# Shaping a nanobody against cytochrome c

The target is cytochrome c from Cytophagaceae: MKTISKFIMTVALGVAAFGFEAKAEDFPADIKPLMQKYTCFACHKVDARLVGPAYKDVAKKKYSVDKIVALIAKPQPSNWPGYPPMAPMTNVPKEDAVKLAKYIISLK

The starting binder is a nanobody (VHH): QVQLQESGGGVVGPGGSLRLACAFSGRTSGLLWMAWFRQTPGEERDFVAAIEWSDGSTSYGDFVEGRFTITRDNAKNTVNLQMNFLKPEDTADYYCAAQFRLSPAQLFVYWGQGTQVTVSS

A model of the two together, with the target as the first chain:
């Protein structure tokens, strides 16, 4: 057992003092598999541009969930001058598109 | 399956010109656009230019200001970037990219290894 383990045990006092951690957090773990399945990370980041705009910048547009669902299926490239056009993402099930849209809107 | 190889980078004085080329090998089915991006160390990639494969329409990043022209050669599966009136701010690694539709619900972007453009002041 290393001295570091004893030091970590002492720091656990602070963890015990904050007994509620992010237990109620909507964990993006259910979003990551969808973004992988539909290859979203090939073109997008949350906080920075890549091929397309950052998802936080999409959130700043204040689109409704229904609007983002529609834009996934039928993008409007004129909304984003200075980026290459996004191709339609056909056959994304509405259930999955709604989950993705709710996540994107939640970003600030 | 898909490989992109950039060429034509180099060192040039301010106001000079360079012509970049990107050779694409592998499948051509599903190709949506080819594009150029650029990056300096520690920064995000910046969009430079794209050409849609279906109709040849082009788009450019704002900083281009009419100085660069993207063109394509369908017979050779290549795109070129003519860069004129180069400025020191144009110094970067220039990356070719190609977007493919892999399936109705999946897109992907292939990247080249980059070619360095240096505009010395």
């Amino acid at each position: 057992m290393k001295t570091i383990s004893k030091f970590i045990m002492t720091v656990a006092l602070g963890v015990a003092a904050f007994g509620f951690e992010a237990k109620a957090e909507d964990f993006p773990a259910d979003i990551k598999p969808l973004m992988q399945k539909y290859t979203c990370f090939a073109c997008h980041k949350v906080d920075a541009r890549l091929v397309g705009p950052a998802y936080k910048d999409v959130a700043k547009k204040k689109y409704s969930v229904d609007k983002i669902v529609a834009l996934i299926a039928k993008p409007q490239p004129s909304n984003w001058p200075g980026y290459p056009p996004m191709a339609p993402m056909t056959n994304v099930p509405k259930e999955d598109a709604v989950k993705l849209a709710k996540y994107i809107i939640s970003l600030k | 399956q898909v490989q992109l190889q950039e060429s034509g980078g180099g060192v040039v004085g301010p106001g000079g010109s360079l012509r970049l080329a990107c050779a694409f090998s592998g499948r051509t089915s599903g190709l949506l656009w080819m594009a150029w991006f650029r990056q300096t160390p520690g920064e995000e990639r910046d969009f430079v230019a794209a050409i849609e494969w279906s109709d040849g329409s082009t788009s450019y990043g704002d900083f281009v200001e009419g100085r660069f022209t993207i063109t394509r050669d369908n017979a050779k599966n290549t795109v070129n970037l003519q860069m004129n009136f180069l400025k020191p701010e144009d110094t970067a690694d220039y990356y070719c990219a190609a977007q493919f539709r892999l399936s109705p619900a999946q897109l992907f972007v292939y990247w080249g290894q980059g070619t360095q453009v240096t505009v010395s002041s």

Residues are numbered sequentially along each chain, without an antibody numbering scheme. Every structure and outcome here reflects a computed view of the interface, and none comes from a laboratory measurement.

## The site

The nanobody begins on a surface made mostly of loops. Binder W33, F37, V109 and W111 gather around target V51, while binder W33, F47 and E52 cover the target stretch from G82 to P85. In the framework, binder E44 and D46 form salt bridges with target R49. The binder's CDR3 loop meets target K37 to T39 and A87 to N91, often through backbone hydrogen bonds.

Each mutant is built from, and compared with, the best design so far, called the parent.

## Around target P85 and M89

If the binder carries E52V, does its predicted binding get stronger?

No, it is predicted to weaken instead. In the parent, E52 of CDR2 rests against target P85, whereas the valine mutant has no reliable pose. Valine might seem a natural partner for a proline ring, but losing glutamate's charge or reach may cost more than the added hydrophobicity returns. The parent stays.

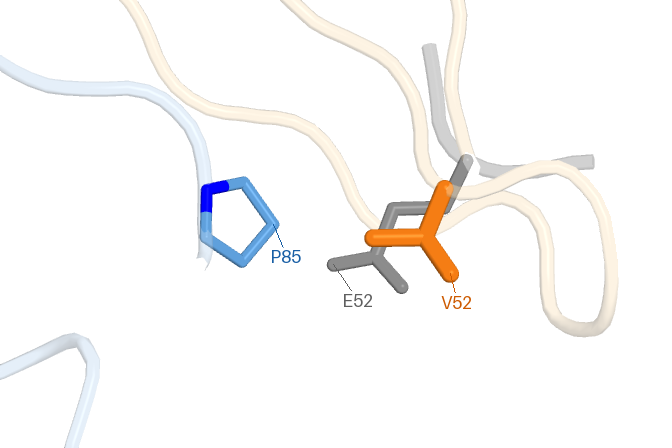
Binder E52V beside target P85, with the old side chain in gray, the new one in orange and the target in blue. Each close-up shows one of several predicted models, with close polar atoms joined by dashes; the discussion ignores those that don't recur across predictions.

Do W33V and L107Y together make this a weaker binder in the prediction?

Yes, predicted binding is far weaker, and neither is kept. Binder W33 in CDR1 lies against target V51, P84 and P85 and hydrogen-bonds to the P85 backbone. Binder L107 touches target A87 and M89, and its backbone bonds to target T39. The mutant cannot be placed with confidence. Shrinking the tryptophan may leave a gap and tyrosine may crowd its neighbors, but their effects cannot be separated.

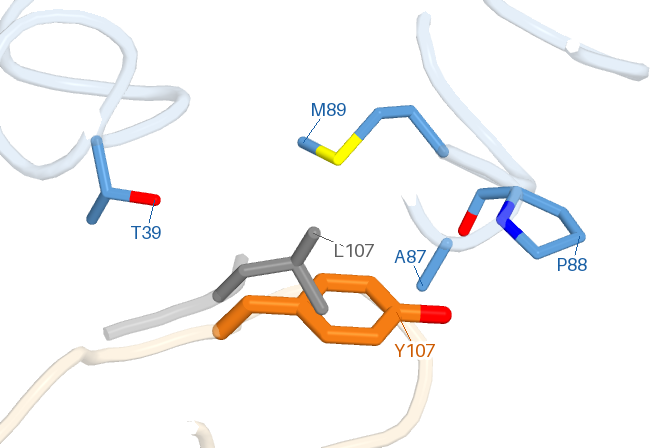
Binder L107Y near target T39, A87, P88 and M89, with the mutant laid onto the parent's pose.

Is the E52D mutant expected to gain or lose affinity?

Likely neither: predicted affinity holds, and the parent stays. The shorter aspartate gives up glutamate's contact with target P85 and finds no steady replacement. That contact therefore looks dispensable, and the acidic or polar character of binder position 52 may matter more than its reach.

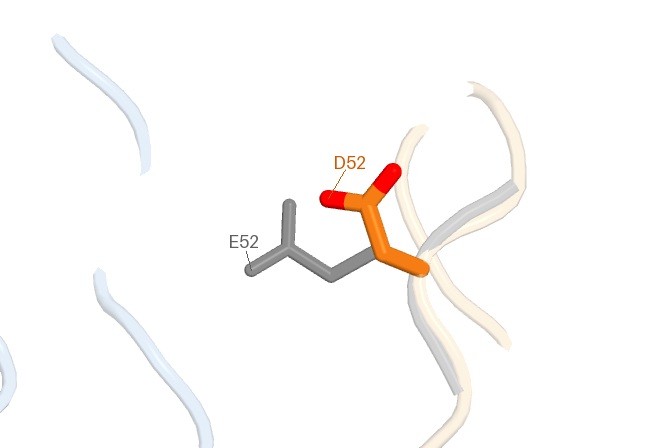
Binder E52D, with the parent laid onto the new pose and no target residue near enough to draw.

Would E52L strengthen the modelled binding?

No, modelled binding weakens, so E52 remains. Leucine could in principle cover target P85 as glutamate does, yet no dependable pose emerges. Since valine and leucine both fare worse while aspartate is tolerated, this binder position seems to prefer a polar, perhaps specifically acidic, side chain.

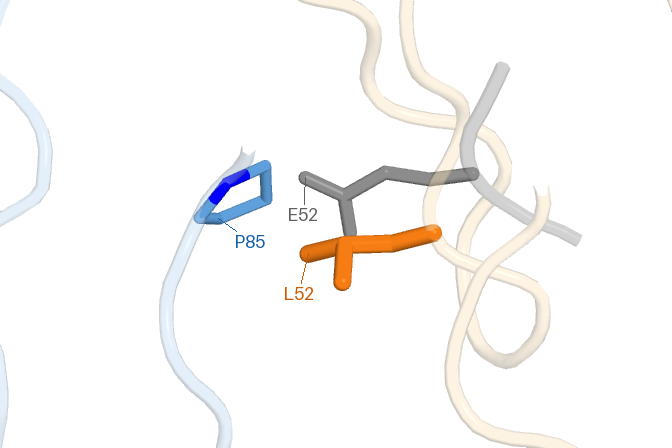
Binder E52L next to target P85.

Does combining A105S with L107A weaken predicted binding?

Yes, it is predicted to be weaker, and the pair is dropped. In the parent, A105 touches target Y38 and pairs backbone to backbone with target T90, while L107 covers target A87 and M89 and bonds through its backbone to target T39. The mutant's placement is uncertain. Alanine may be too small to cover M89, though this mutant alone cannot assign the loss to either change.

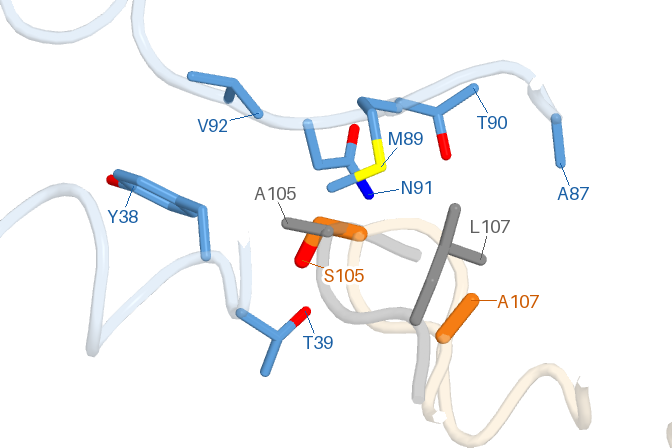
Binder A105S and L107A laid onto the parent's pose, near target Y38, T39, A87, M89 and T90.

## The target's P77 to Y83 stretch and the CDR3 edge

Is a mutant with S59R and A105S expected to gain or lose affinity?

It is expected to gain, and it becomes the parent. Binder S59 only grazes target Y83, P84 and P85, but arginine reaches the backbone of target P77, W80 and Y83 with hydrogen bonds and leans on P77. Backbone carbonyls suit its positively charged, hydrogen-donating tip.

Binder S105 keeps the contact with target Y38 and adds target N91, while the backbone bond to target T90 disappears. The pose shifts, and binder W33 loses its hydrogen bond to target P85. Arginine's new bonds are a plausible source of the gain, but the two changes are not tested separately.

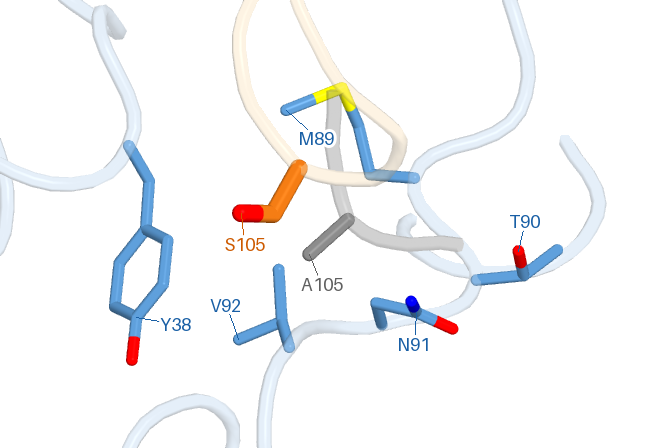
Binder A105S among target Y38, M89, T90, N91 and V92.

If the binder carries P104Q, is it predicted to bind more strongly?

No, predicted binding stays about the same, and P104 remains. Glutamine preserves proline's contact with target N91 and adds hydrogen bonding to target T90, including a backbone pairing. The new bonds may only offset the loss of proline's rigidity, or replace bonds otherwise made with water.

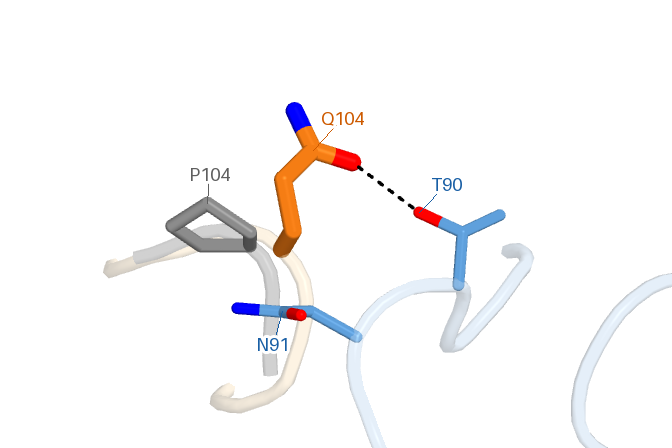
Binder P104Q beside target T90 and N91.

Do R59S and V109I make the modelled binding weaker?

Yes, far weaker in the model, so both are discarded. Serine cannot match arginine's reach to the backbone of target P77, W80 and Y83, and isoleucine adds bulk where binder V109 meets target V51. No convincing pose results. Losing arginine probably hurts, but the starting design has a defined interface with serine there, so V109I or the accompanying S105 may also matter.

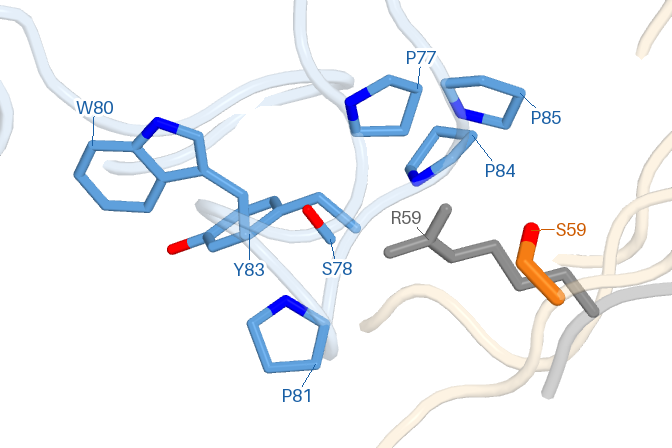
Binder R59S facing target P77, W80, Y83 and their neighbors.

Should R59L with R101P raise or lower the computed affinity?

Computed affinity falls sharply, and the parent stays. Binder R59 hydrogen-bonds to the backbone of target P77, W80 and Y83, and binder R101 to that of target P88. Neither new side chain can donate such bonds, and proline also restricts the shape of CDR3. Either change could explain why the mutant has no trustworthy pose.

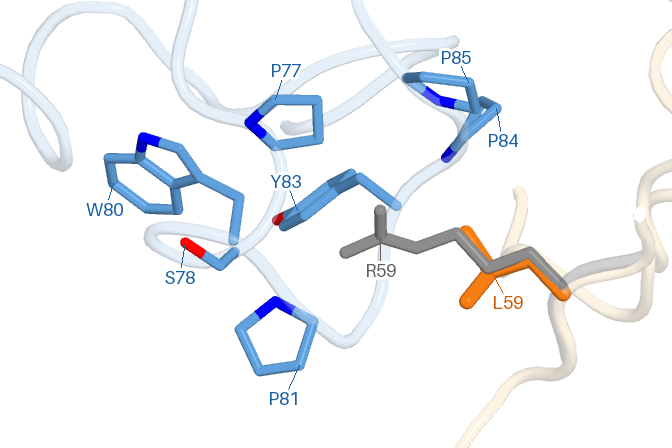
Binder R59L near target P77, W80 and Y83, with the mutant laid onto the parent's pose.

## From target C43 to the proline-rich loop

Would predicted binding get stronger with Q99L?

Yes, it is predicted to strengthen, and L99 is carried forward. Binder Q99 lightly brushes target C43, P85 and A87, and leucine still only brushes C43 and A87. The gains appear elsewhere: binder W33 recovers its hydrogen bond to the target P85 backbone, and binder V109 now touches target A42. A nonpolar residue here may help its neighbors settle, since its own contacts explain little.

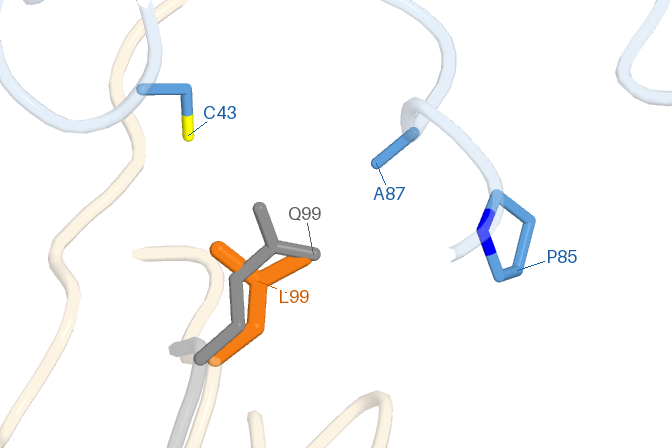
Binder Q99L near target C43, P85 and A87.

Are L99D and L107R predicted to make this a weaker binder?

Yes, a far weaker one by prediction, and neither is kept. The parent's leucines occupy largely nonpolar surroundings, with L99 near target C43 and A87, and L107 against target A87 and M89. With charges at both positions, the binder has no reliable placement. Stripping water from charged groups is costly, which may explain the loss, although each change's share is unknown.

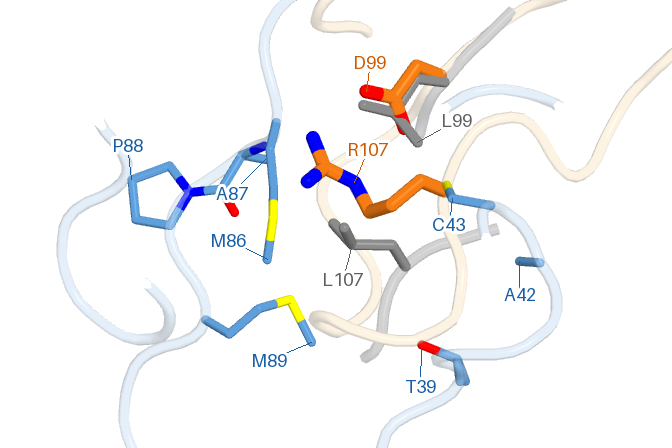
Binder L99D and L107R laid onto the parent's pose, near target T39, A42, C43, A87 and M89.

Is R59K likely to gain or lose predicted affinity?

Likely neither: predicted affinity is about level, and R59 stays. Lysine keeps the hydrogen bonds to the backbone of target P77, W80 and Y83. Its packing moves from target P77 and P85 to P81 and P85, while binder W33 stops resting against P85. A long, positively charged donor appears to be what this position needs.

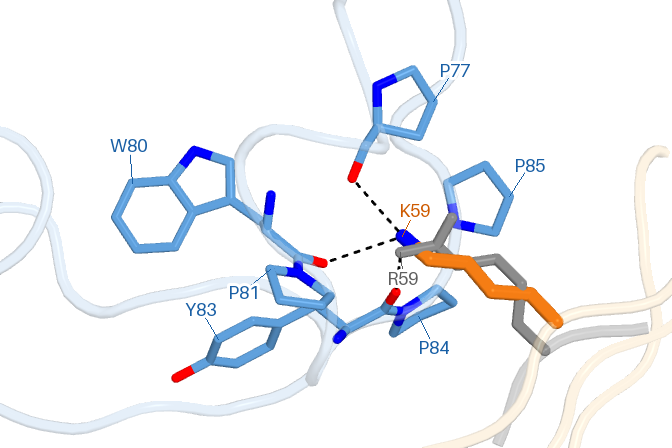
Binder R59K with target P77, W80, P81, Y83, P84 and P85.

If the binder carries S105A and L107F, does modelled binding improve?

No, it is modelled as about the same, so the parent stays. Alanine still touches target Y38 but lacks the backbone pairing with target T90 that S105 makes in this parent. Binder P104 also loses a backbone bond to T90. Phenylalanine reproduces leucine's contacts with target T39, A87 and M89. Both changes seem tolerable, unless one masks the other.

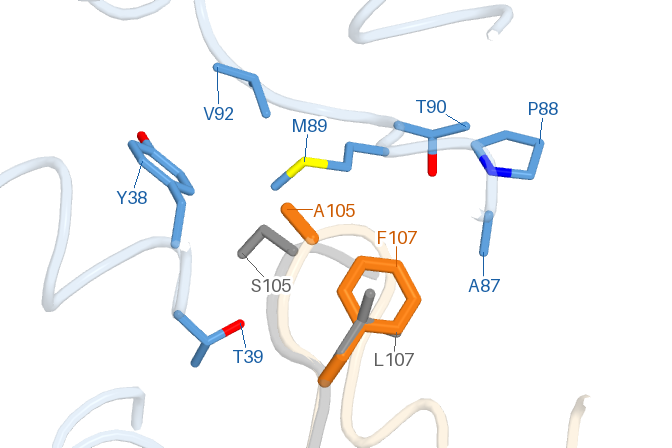
Binder S105A and L107F near target Y38, T39, A87, M89 and T90, with the parent laid onto the new pose.

Does L107V weaken the predicted binding?

No, predicted binding is stronger, and this mutant becomes the parent. Valine keeps the backbone hydrogen bond to target T39 and the packing against target M89, while giving up leucine's contact with target A87. The contacts alone do not explain the gain. A compact, beta-branched side chain may fit more easily or steady the loop.

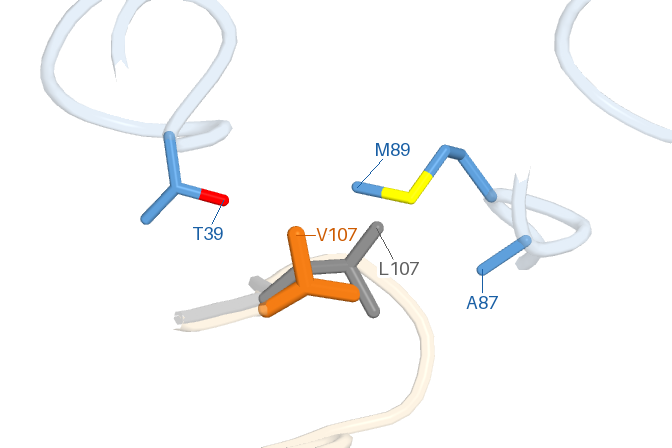
Binder L107V beside target T39, A87 and M89, with the parent laid onto the new pose.

## CDR1 and the neighboring binder loops

Is the W33I mutant expected to gain or lose affinity?

It is expected to lose a great deal, so W33 stays. Tryptophan spans target V51, P84 and P85 and donates a hydrogen bond to the P85 backbone. Isoleucine retains only the packing against P85, and a renewed contact between binder E52 and that proline does not compensate. This single change suggests that the broad ring, its NH group or both are important.

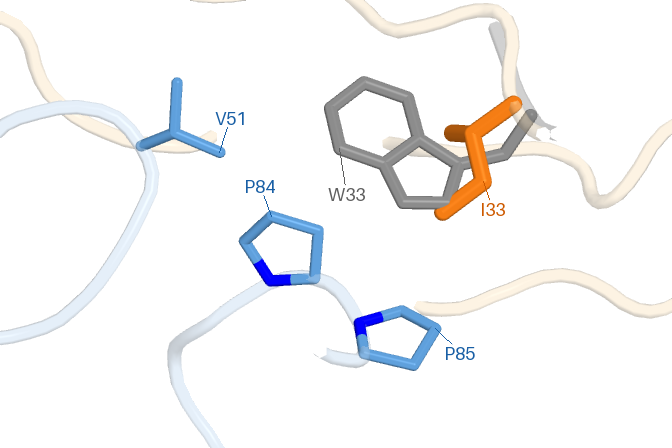
Binder W33I against target V51, P84 and P85.

Would R101I and S105R together strengthen computed binding?

No, computed binding weakens greatly, and both are dropped. Isoleucine only skims target P88, losing arginine's hydrogen bond to its backbone. Binder R105 still touches target Y38 but brings a positive charge close to target K37.

Hydrogen bonds also vanish between binder E44 and target R49, binder P104 and target T90, and binder Q106 and target K37, although binder L32 gains contact with target A87. Both repulsion and the missing bond to P88 may contribute.

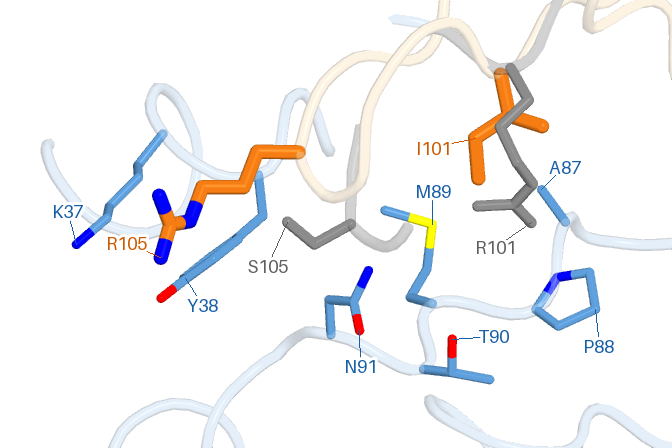
Binder R101I and S105R near target K37, Y38, P88, T90 and N91.

Does M34L make the nanobody a weaker binder in the model?

No, modelled binding is essentially unchanged, and M34 is retained. Although this CDR1 position adjoins binder W33, neither methionine nor leucine makes lasting contact with the target. The side chain probably faces into the nanobody, where a similar hydrophobic residue can serve.

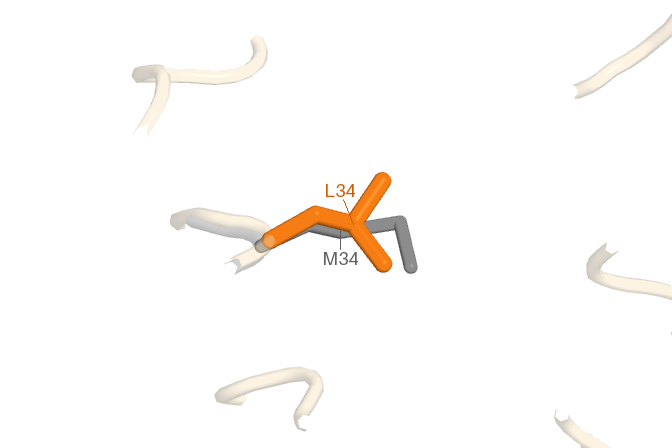
Binder M34L, with no target residue close enough to be shown.

Should R59F raise or lower the expected affinity?

Expected affinity drops steeply, and the parent stays. Arginine bonds to the backbone of target P77, W80 and Y83 while lying against target P77 and P85. Phenylalanine could stack on prolines, but its ring cannot supply those hydrogen bonds, and the mutant has no well-defined pose. Together with the tolerated lysine, this suggests that packing alone is insufficient here.

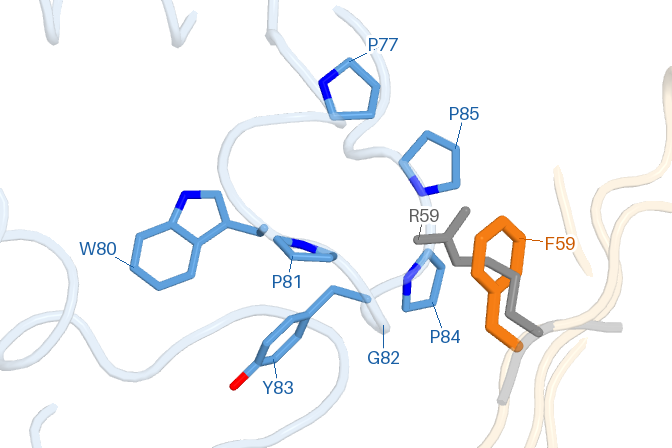
Binder R59F facing target P77, W80, Y83, P85 and nearby residues.

If the binder carries V107W, is binding predicted to get stronger?

No, it is predicted to become much weaker, and V107 stays. Tryptophan keeps the contacts with target T39 and M89 and adds target A87, while binder P104 gains a backbone bond to target N91. However, binder R101, P104 and Q106 lose their hydrogen bonds to the backbone of target P88, T90 and K37, respectively. The large ring probably fits only by displacing the rest of CDR3.

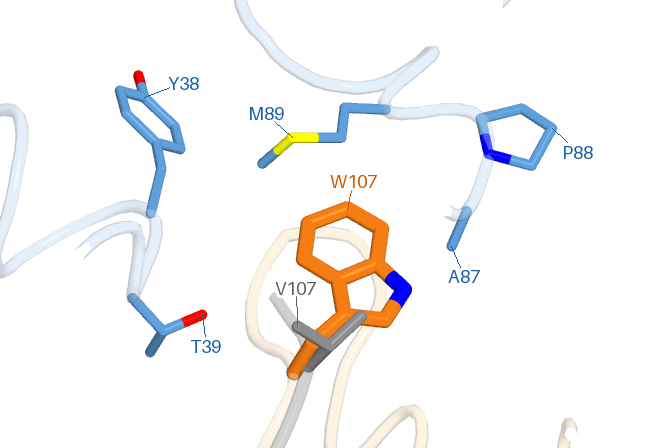
Binder V107W among target Y38, T39, A87, P88 and M89.

## The whole interface

The best design carries S59R, Q99L, A105S and L107V. It is predicted to bind far better than the starting nanobody, with a confidently modelled interface.

Its sequence is: QVQLQESGGGVVGPGGSLRLACAFSGRTSGLLWMAWFRQTPGEERDFVAAIEWSDGSTRYGDFVEGRFTITRDNAKNTVNLQMNFLKPEDTADYYCAALFRLSPSQVFVYWGQGTQVTVSS

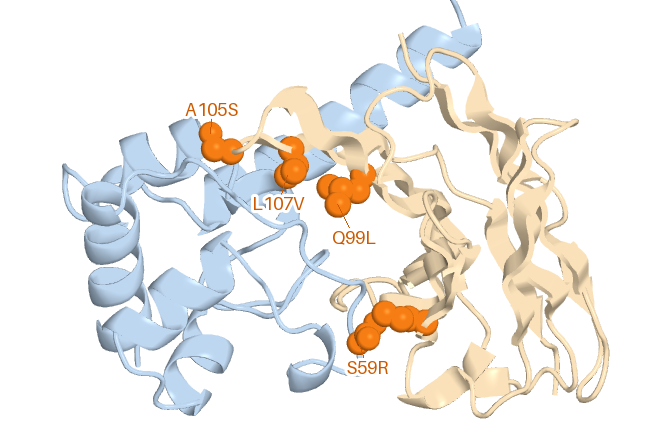
The whole final complex, with the target in pale blue, the binder in pale orange and side chains that differ from the start as orange spheres.

## What this target wants from a binder

The predictions favor aromatic cover over target V51 and the G82 to P85 loop, especially tryptophan at binder position 33. Binder F37, F47 and W111 complete that cover, and binder E44 and D46 pair with target R49, though no mutant tests these framework residues.

They also favor hydrogen bonds to the target's backbone. Binder position 59 does best with arginine or lysine reaching target P77, W80 and Y83. In CDR3, the bonds made by R101, P104 and Q106 appear worth preserving.

Among the residues tried, leucine is favored at binder position 99 and valine at 107, against target M89. Small residues, serine or alanine, suit position 105, and glutamate or aspartate suits position 52.

The predictions argue against shrinking binder W33, placing hydrophobic residues at 52 or 59, and putting tryptophan at 107. Paired changes also caution, less conclusively, against charges at 99 and 107, alanine or tyrosine at 107, replacing R101, and adding a positive charge near target K37. An extra local contact is a poor trade when the surrounding loop loses its hydrogen bonds.